The target is an Hpt domain-containing protein from Eubacteriales, possibly just one domain of it; Hpt domains are known for passing phosphoryl groups along bacterial signalling chains. Every structure and outcome here is computed by a predictive model, and none has been tested in the laboratory.

Target sequence: MEFKEVIGHINLDENAVLERFSGNRALMERFIRKFPEDKTYMELCAAVDANDAEEILRAAHTLKGVTANLGLQMLYADCSKMVEDLRADRDQAVQENFARISKEYQSVVGWLSRLG

The binder is a 66-residue miniprotein, and it begins as this design: MTIEEKKEKIIELLEELKEEYGVTSDDTKEGQFLYFMAYEMKQSDDSEELSLIIEFLEEKLKRARQ

The predicted pose of the binder on its target:
């Protein structure tokens, strides 16, 4: 499946990302293709399983930064909400926030796996 | 260059870009992007990828100095 076709399905903000990469489309595409290999999501999963709020915050904040720079707008918003809630001591929201992050992550990785 | 030498070069370029942009923290969009590039470089064992990052940062620095 072609790159533009795939990123259309995940609502990636291509213009904003390309601007950050100073028009270097090849490098931009390379890092977007690498996103499924990023270990931070699995670290978040493990932290949630361990109920370790400090590690959940660290992993969610890292994933927020990665998704912001790669234009993964929906996943970025979900990670932002997790970080906000944890910083406000709303630990009871972790499972609900993680469910949204997990659903969007699976969708993003599923679509990115279709790149040729 | 070896992978380690390429990573040292990338660190050097990122520091020069921080100076050119006047970045004093990772809180700005420029700072966050430079932090992201460092994050990606640190995780990479791909020598060709590191070369692409070097070329990209060298061009970005050249444009910043115009």

In the modelled complex, the binder lays its second and third helices, and the loop between them, against the target. On helix 2, binder Phe33 rests on the target's Arg20 and Phe21, while Phe36 covers Val66, Asn69 and Leu70. Met37 and Glu40 both touch the target's Phe31, and Glu40 also pairs with Lys34, though it sits near the like-charged Asp38. Tyr39 hydrogen-bonds to Asp38 and Thr40. From the loop, Asp46 forms a salt bridge with Arg30. On helix 3, Glu49 pairs with both Arg30 and Lys34, Leu52 touches Arg30, Ile53 meets Phe31, and Phe56 nestles against Phe21, Asn24 and Leu27. Lys60 adds a hydrogen bond to Ser22. This design is the first reference, and each step below is compared with the reference of its moment.

What happens if three greasy residues on helix 2 are reshaped together, with F33W, F36L and M37F, while D46E lengthens an acid in the loop? Predicted binding is much weaker, so the reference stays. Trp33 gives up Arg20 and Phe21 and only grazes the target's Asn69. Leu36 loses Val66 and Leu70, keeping Asn69 and adding Phe31. Phe37 gains Phe21 and Leu27 beside Phe31, and Glu46 holds the salt bridge with Arg30. Part of the loss may come from Leu36, which is smaller than Phe and covers less of the target, but four mutations arrive together and none can be blamed alone.

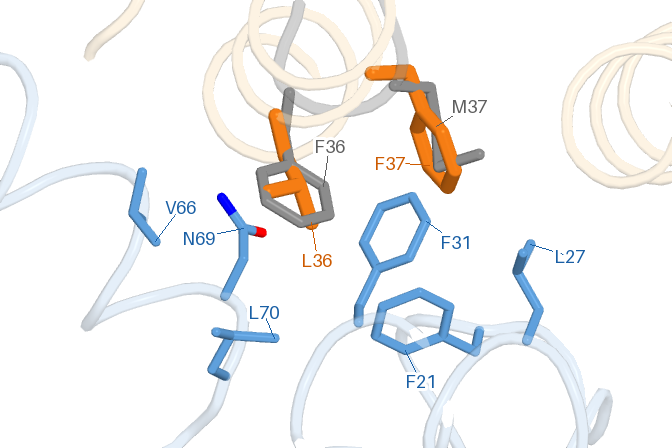
Close-up of F36L and M37F beside the target's Phe21, Leu27, Phe31, Val66, Asn69 and Leu70, with the old side chains gray, the new ones orange and the target's residues blue. These views use one predicted model apiece and draw its polar contacts as dashes; the text counts only contacts that most of the models share.

Can the same surface accept F33L, M37Q and E40I, with L52F on helix 3? This combination is far less likely to bind, by the model, and the reference is kept. The variant yields no reliable placement on the target, so its new contacts cannot be read. What is at stake is clear from the old ones: Phe33 on Arg20 and Phe21, Met37 on Phe31, Glu40 on Phe31 and Lys34, and Leu52 on Arg30. A plausible contributor is Gln37, which sets a polar group where a greasy one met the target's Phe31.

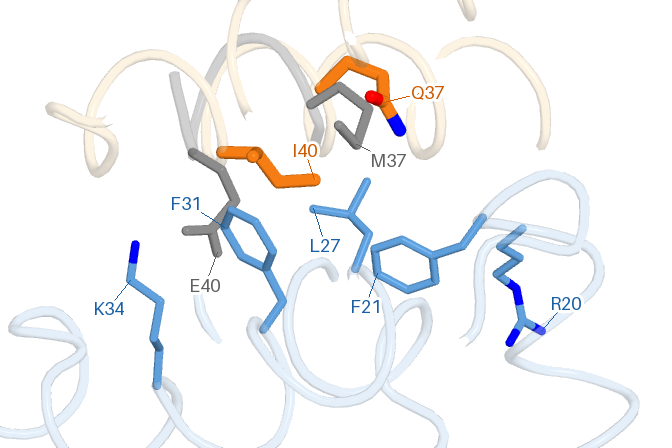
Close-up of M37Q and E40I, with the target's Arg20, Phe21, Leu27, Phe31 and Lys34.

Suppose only one residue changes, and E49V removes the acid that faces two basic target residues. Does the interface manage without it? The variant underperforms in silico by a clear margin, and the reference does not change. Glu49 had salt bridges to Arg30 and Lys34 and lay against both; Val49 touches Arg30 alone. The neighboring Glu48 picks up a salt bridge with Arg30, evidently without making up the difference. Since this mutation stands alone, the loss belongs to it, probably because Val offers neither the charge nor much surface in exchange.

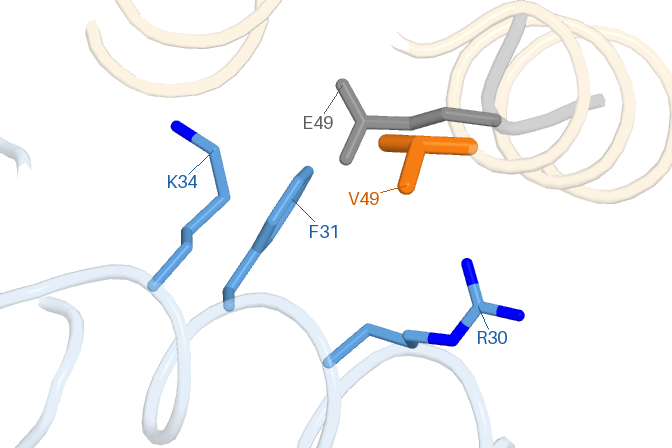
Close-up of E49V, with the target's Arg30, Phe31 and Lys34.

What if the same acid becomes a larger greasy residue, E49L, while F36Y adds a hydroxyl to an aromatic ring? Predicted binding is about the same, and the reference stays in place. Leu49 loses both salt bridges but spreads over the target's Arg30, Phe31 and Lys34. Tyr36 keeps Val66, Asn69 and Leu70 and also reaches Phe31. Elsewhere, Met37 gains Phe21 and Phe56 gains Ser22, while Leu52 drops Arg30. The broader contact of Leu49 may offset its missing charge, though Tyr36 could be helping too.

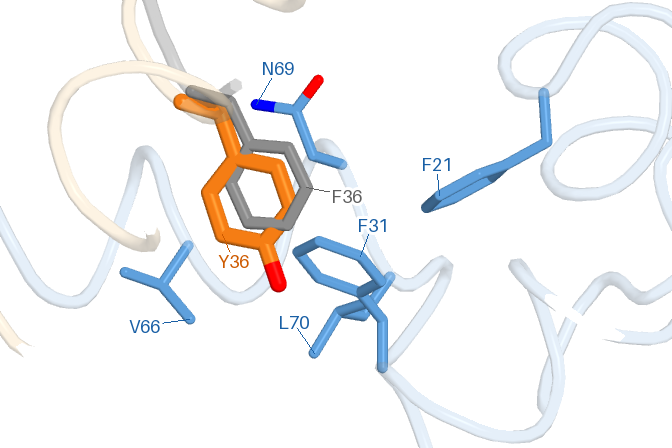
Close-up of F36Y, with the target's Phe21, Phe31, Val66, Asn69 and Leu70.

How much change can helix 3 absorb if L52F, I53A and F56K come at once, alongside E40Q on helix 2? The set is predicted to impair binding severely, so it is not carried forward. Again the model finds no dependable placement. In the reference, Ile53 touches the target's Phe31 and Phe56 lies against Phe21, Asn24 and Leu27, while Leu52 and Glu40 serve Arg30 and the Phe31–Lys34 edge. Lys56 is a likely source of trouble, since it brings a charge to a largely greasy spot, but the step cannot separate it from its companions.

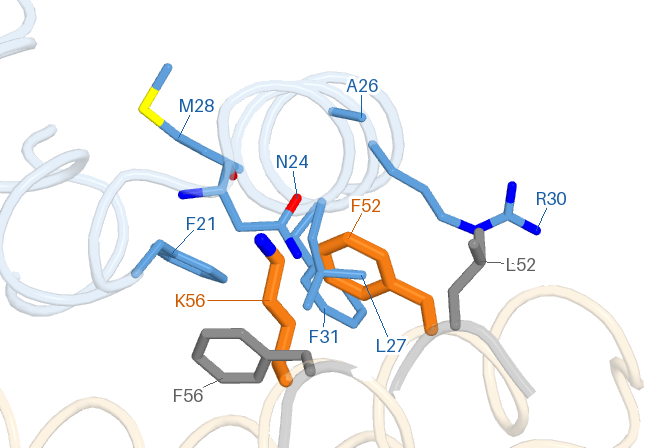
Close-up of L52F and F56K, laid onto the earlier design's pose, with the target's Phe21, Asn24, Ala26, Leu27, Met28, Arg30 and Phe31.

Does a residue that never touches the target matter? L34P tests one on helix 2, paired with M37I, which trades one greasy side chain for another. The pair is less likely to bind, by the model, and the reference holds. Position 34 makes no steady target contact before or after. Ile37 still meets the target's Phe31, and Phe36 now reaches it as well, so the contacts themselves do not account for the drop. Proline is poorly suited to the inside of a helix, which makes a disturbed helix 2 the likelier explanation.

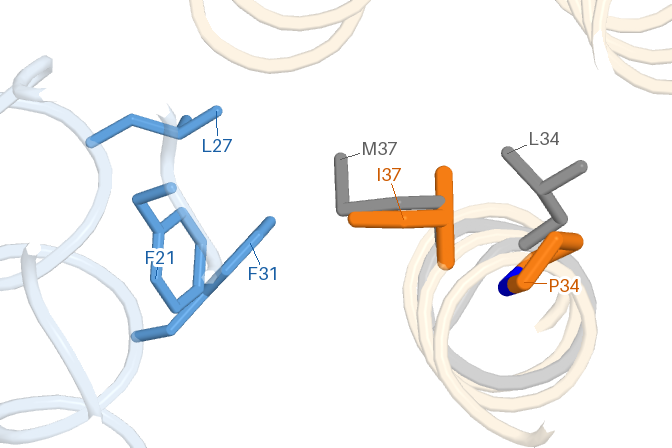
Close-up of L34P and M37I, with the target's Phe21, Leu27 and Phe31.

What follows when F36S shrinks a central aromatic residue and E49K reverses the charge on helix 3? In silico, the double variant underperforms by a wide margin and is set aside. No trustworthy pose emerges. Phe36 had covered the target's Val66, Asn69 and Leu70, and Glu49 had paired with Arg30 and Lys34. Lys49 would bring a positive charge toward two positive residues, a probable source of repulsion, but the loss of the aromatic ring at 36 is tangled up with it.

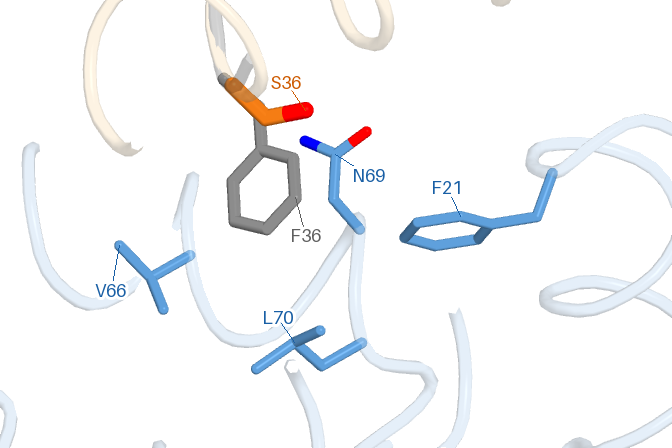
Close-up of F36S, laid onto the earlier design's pose, with the target's Phe21, Val66, Asn69 and Leu70.

Is the loop's own salt bridge needed? D46T, made alone, removes it. The model sees essentially no difference in binding, and the reference is retained. Asp46 paired with the target's Arg30, whereas Thr46 just brushes against it. Perhaps the bridge adds little because Glu49 already engages the same arginine.

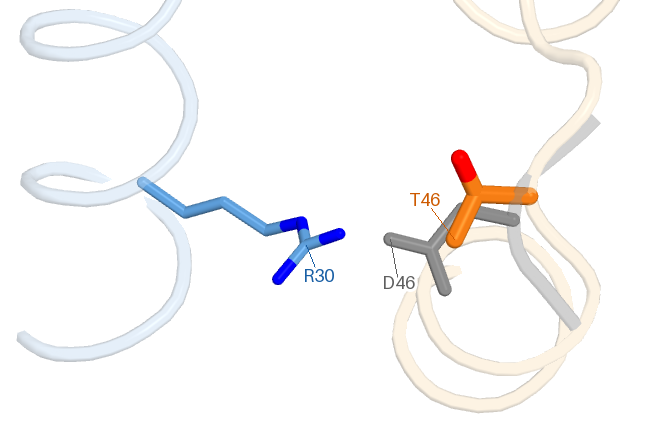
Close-up of D46T, with the target's Arg30.

Now M37I returns, this time with Y39H, which replaces a large aromatic residue by a smaller, more polar one. What does the pair do? It is predicted to improve binding plainly, and becomes the new reference. His39 keeps its hydrogen bond to the target's Asp38 and its contact with Asp38, Thr62 and Val66, but gives up the bond to Thr40. Ile37 touches Phe31 only lightly. Around them, the backbone of Gln32 gains a hydrogen bond to Asn69, Phe33 reaches Asn69 and Tyr35 bonds to Thr62, while Glu40 loses its salt bridge with Lys34. The gains near Asn69 and Thr62 may outweigh the losses, but the step does not say which mutation brings them.

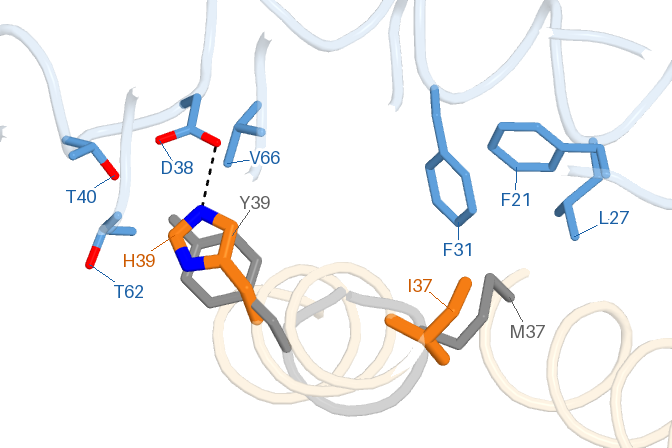
Close-up of M37I and Y39H, with the target's Phe21, Leu27, Phe31, Asp38, Thr40, Thr62 and Val66.

Can the improved surface take H39K, Q43N, E49Y and F56V together? Predicted binding is much weaker, and the reference remains. Lys39 forms a salt bridge with the target's Asp38 and a hydrogen bond to Thr40, but no longer lies against Thr62 and Val66. Gln43 had bonded to Asp38 and to the backbone of Lys39; Asn43 makes no steady contact, probably because it is shorter. Tyr49 touches Leu27, Arg30, Phe31 and Lys34 without any salt bridge, and Val56 retains Phe21, Asn24 and Leu27. The bonds from Gln32 to Asn69 and from Tyr35 to Thr62 vanish too, so the blame is shared.

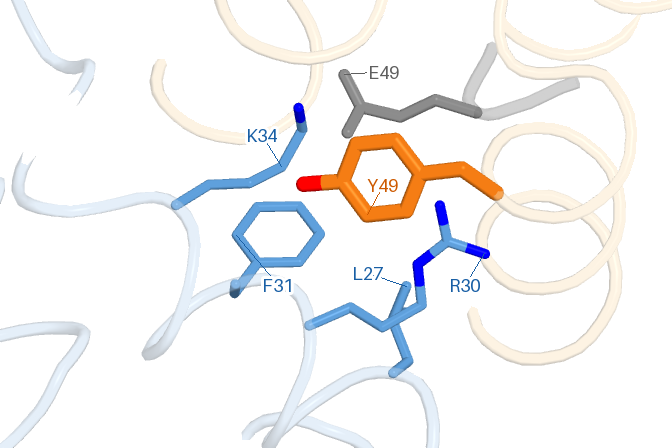
Close-up of E49Y, with the target's Leu27, Arg30, Phe31 and Lys34.

What does a much shorter polar residue do at the start of the helix 2 contact, with Q32S as the only mutation? The variant outperforms the reference in silico by a clear margin and takes its place. The backbone of residue 32 keeps its hydrogen bond to the target's Asn69, and the Ser32 side chain adds another to the same residue. Tyr35 loses its bond to Thr62. The gain belongs to this mutation, and the extra hydrogen bond from a small polar side chain is a reasonable explanation.

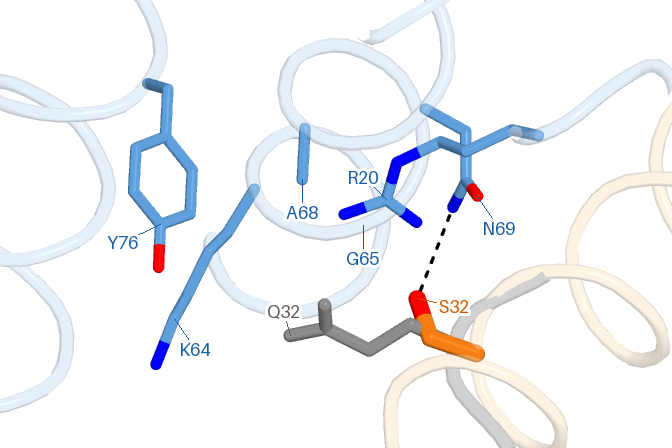
Close-up of Q32S, with the target's Arg20, Lys64, Gly65, Ala68, Asn69 and Tyr76.

Does helix 1 have a say? K18F places a large aromatic residue there. Predicted binding is practically unchanged, and the reference carries on. Neither Lys18 nor Phe18 makes a steady contact with the target, so the likely reason is simply that the position lies outside the interface.

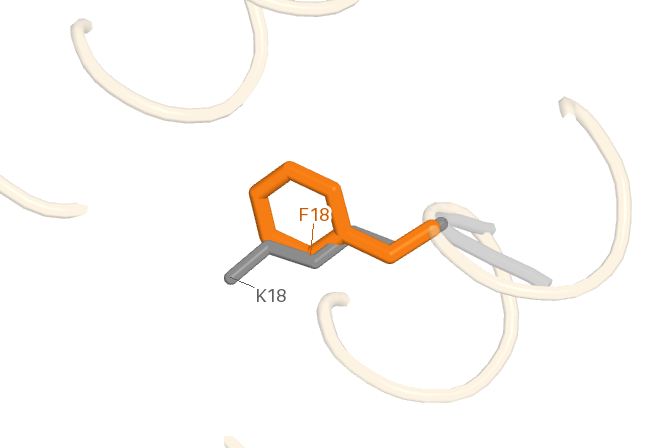
Close-up of K18F, where no target residue is close enough to be drawn.

How do two isoleucines fare, S44I in the loop and F56I on helix 3? They make the design less likely to bind, by the model, and the reference stands. Ile44 grazes the target's Phe31 and Lys34, where Ser44 grazed only Lys34. Ile56 keeps Phe21 and Leu27 but swaps Asn24 for Ser22. Asp27 gains a hydrogen bond to His61, and Leu52 and Ile53 reach Leu27, yet Lys29 leaves Arg20, Phe33 leaves Phe21 and His39 leaves Asp38. Losing the aromatic ring at 56 may loosen the fit, though S44I cannot be excluded.

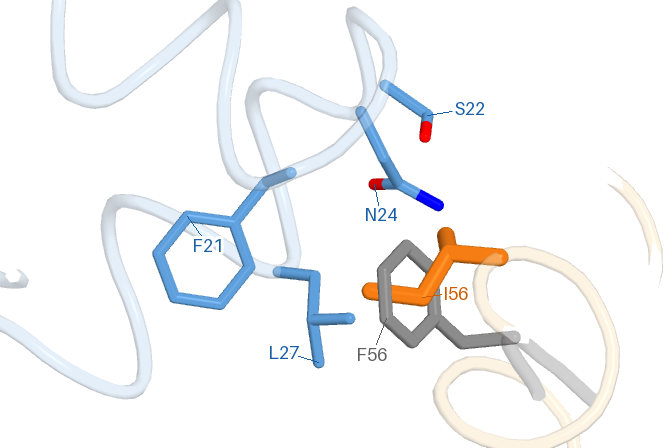
Close-up of F56I, with the target's Phe21, Ser22, Asn24 and Leu27.

Would more polar and charged groups help, in the form of S32D, F33N, Q43R and F56H? Taken together they are predicted to impair binding, and the reference is unchanged. New polar contacts do appear. Asp32 pairs with the target's Arg20 and its side chain bonds to Asn69, Asn33 bonds to Asn69 and the backbone of Arg20, and His56 bonds to Asn24 while still touching Phe21 and Leu27. Arg43 pairs with Asp38 and bonds to the backbone of Lys34, whose like charge is close by. What disappears is Phe33's contact with Arg20 and Phe21, and a small polar Asn is probably a poor substitute for that ring.

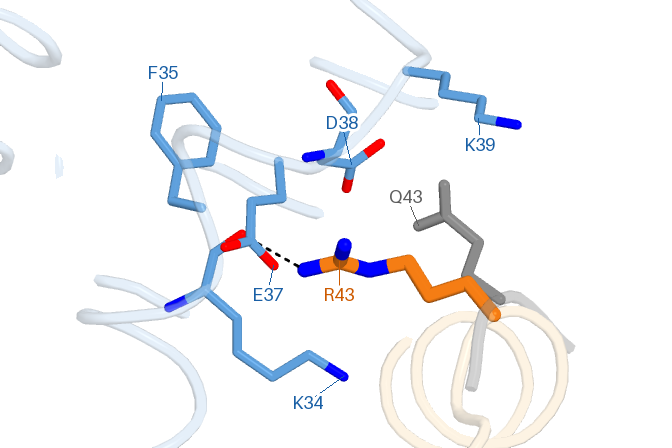
Close-up of Q43R, with the target's Lys34, Phe35, Glu37, Asp38 and Lys39.

If the charge at 49 is kept but its side chain shortened, by E49D, and S32R adds a long basic residue, does the interface hold? Predicted binding is much weaker, and the reference stays. Asp49 still pairs with the target's Arg30 and Lys34, but lies only against Lys34, having lost its contact with Arg30 and Phe31. Arg32 gives up both hydrogen bonds to Asn69 and scarcely meets it. The shorter reach of Asp may matter, but the damage at 32 is just as visible.

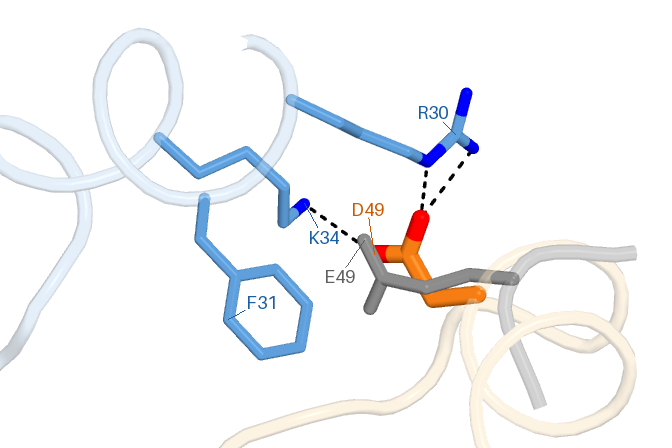
Close-up of E49D, with the target's Arg30, Phe31 and Lys34.

What comes of D27E in the loop before helix 2, E40M on that helix, and L52A with F56H on helix 3? Predicted binding is clearly stronger, and this variant becomes the reference. Met40 keeps the contact with the target's Phe31 while removing an acid from beside Asp38, which may ease repulsion. His56 retains Phe21, Asn24 and Leu27 and adds a hydrogen bond to Asn24. Glu27 lightly touches His61 and Arg87; Ala52 trades Arg30 for a faint touch on Leu27. His39 regains a bond to Thr40, and Lys60 loses its bond to Ser22. No single mutation can claim the gain.

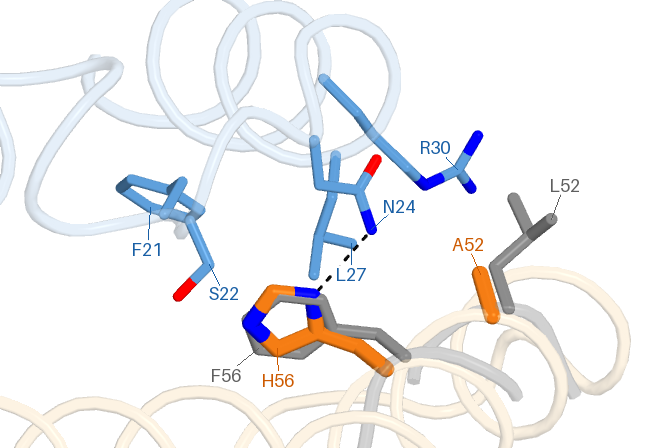
Close-up of L52A and F56H, with the target's Phe21, Ser22, Asn24, Leu27 and Arg30.

And if E27Y, S32T, D46G and E49R are made on that design? The variant is far less likely to bind, by the model, and is not adopted. Arg49 touches the target's Lys34 but has no salt bridge, and Gly46 contacts nothing. Thr32 loses both hydrogen bonds to Asn69, and Tyr27 merely skims His61. Asp26 also loses its bond to His61, and His56 its hold on Asn24. Arg49's positive charge facing Arg30 and Lys34 is a likely contributor among several.

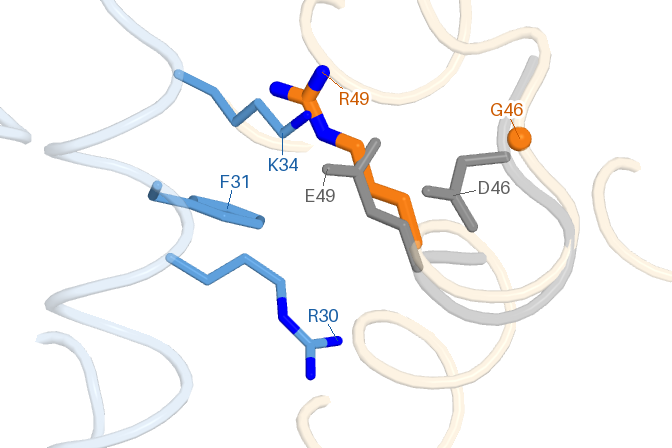
Close-up of D46G and E49R, with the target's Arg30, Phe31 and Lys34.

The best design overall is therefore the one that joins M37I, Y39H, Q32S, D27E, E40M, L52A and F56H, and its predicted binding is far stronger than the starting design's: MTIEEKKEKIIELLEELKEEYGVTSDETKEGSFLYFIAHMMKQSDDSEELSAIIEHLEEKLKRARQ

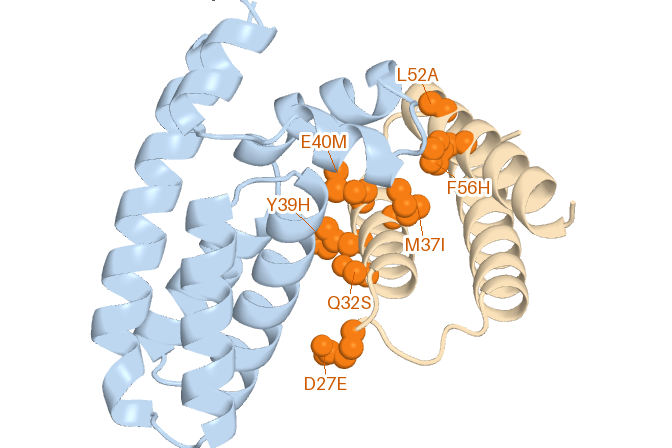
The whole final complex, with the target pale blue, the binder pale orange and the side chains that differ from the start shown as orange spheres.

What does this target want from a binder? The predictions favor aromatic residues at 33 and 36, set against the target's Phe21, Val66 and Leu70. Phe serves at both, and Tyr36 appears tolerated, whereas smaller or polar replacements occur only in weaker combinations. Position 37 suits Met or Ile near Phe31. At 56 an aromatic ring, Phe or His, looks preferable to Val, Ile or Lys. Position 32 wants a small polar residue, and Ser has the clearest support because it was tested alone.

Near the target's Asp38, the predictions favor His39 and Gln43, and a neutral, greasy Met40 rather than another acid, though the changes at 39 and 40 were never isolated. Facing Arg30 and Lys34, Glu49 is the safest choice: Val alone weakens predicted binding, Leu may pass, and Lys or Arg invites repulsion. The salt bridge from Asp46 seems dispensable on its own. Best avoided are positive charges at 49, loss of the rings at 33 and 36, and, more tentatively, proline within helix 2.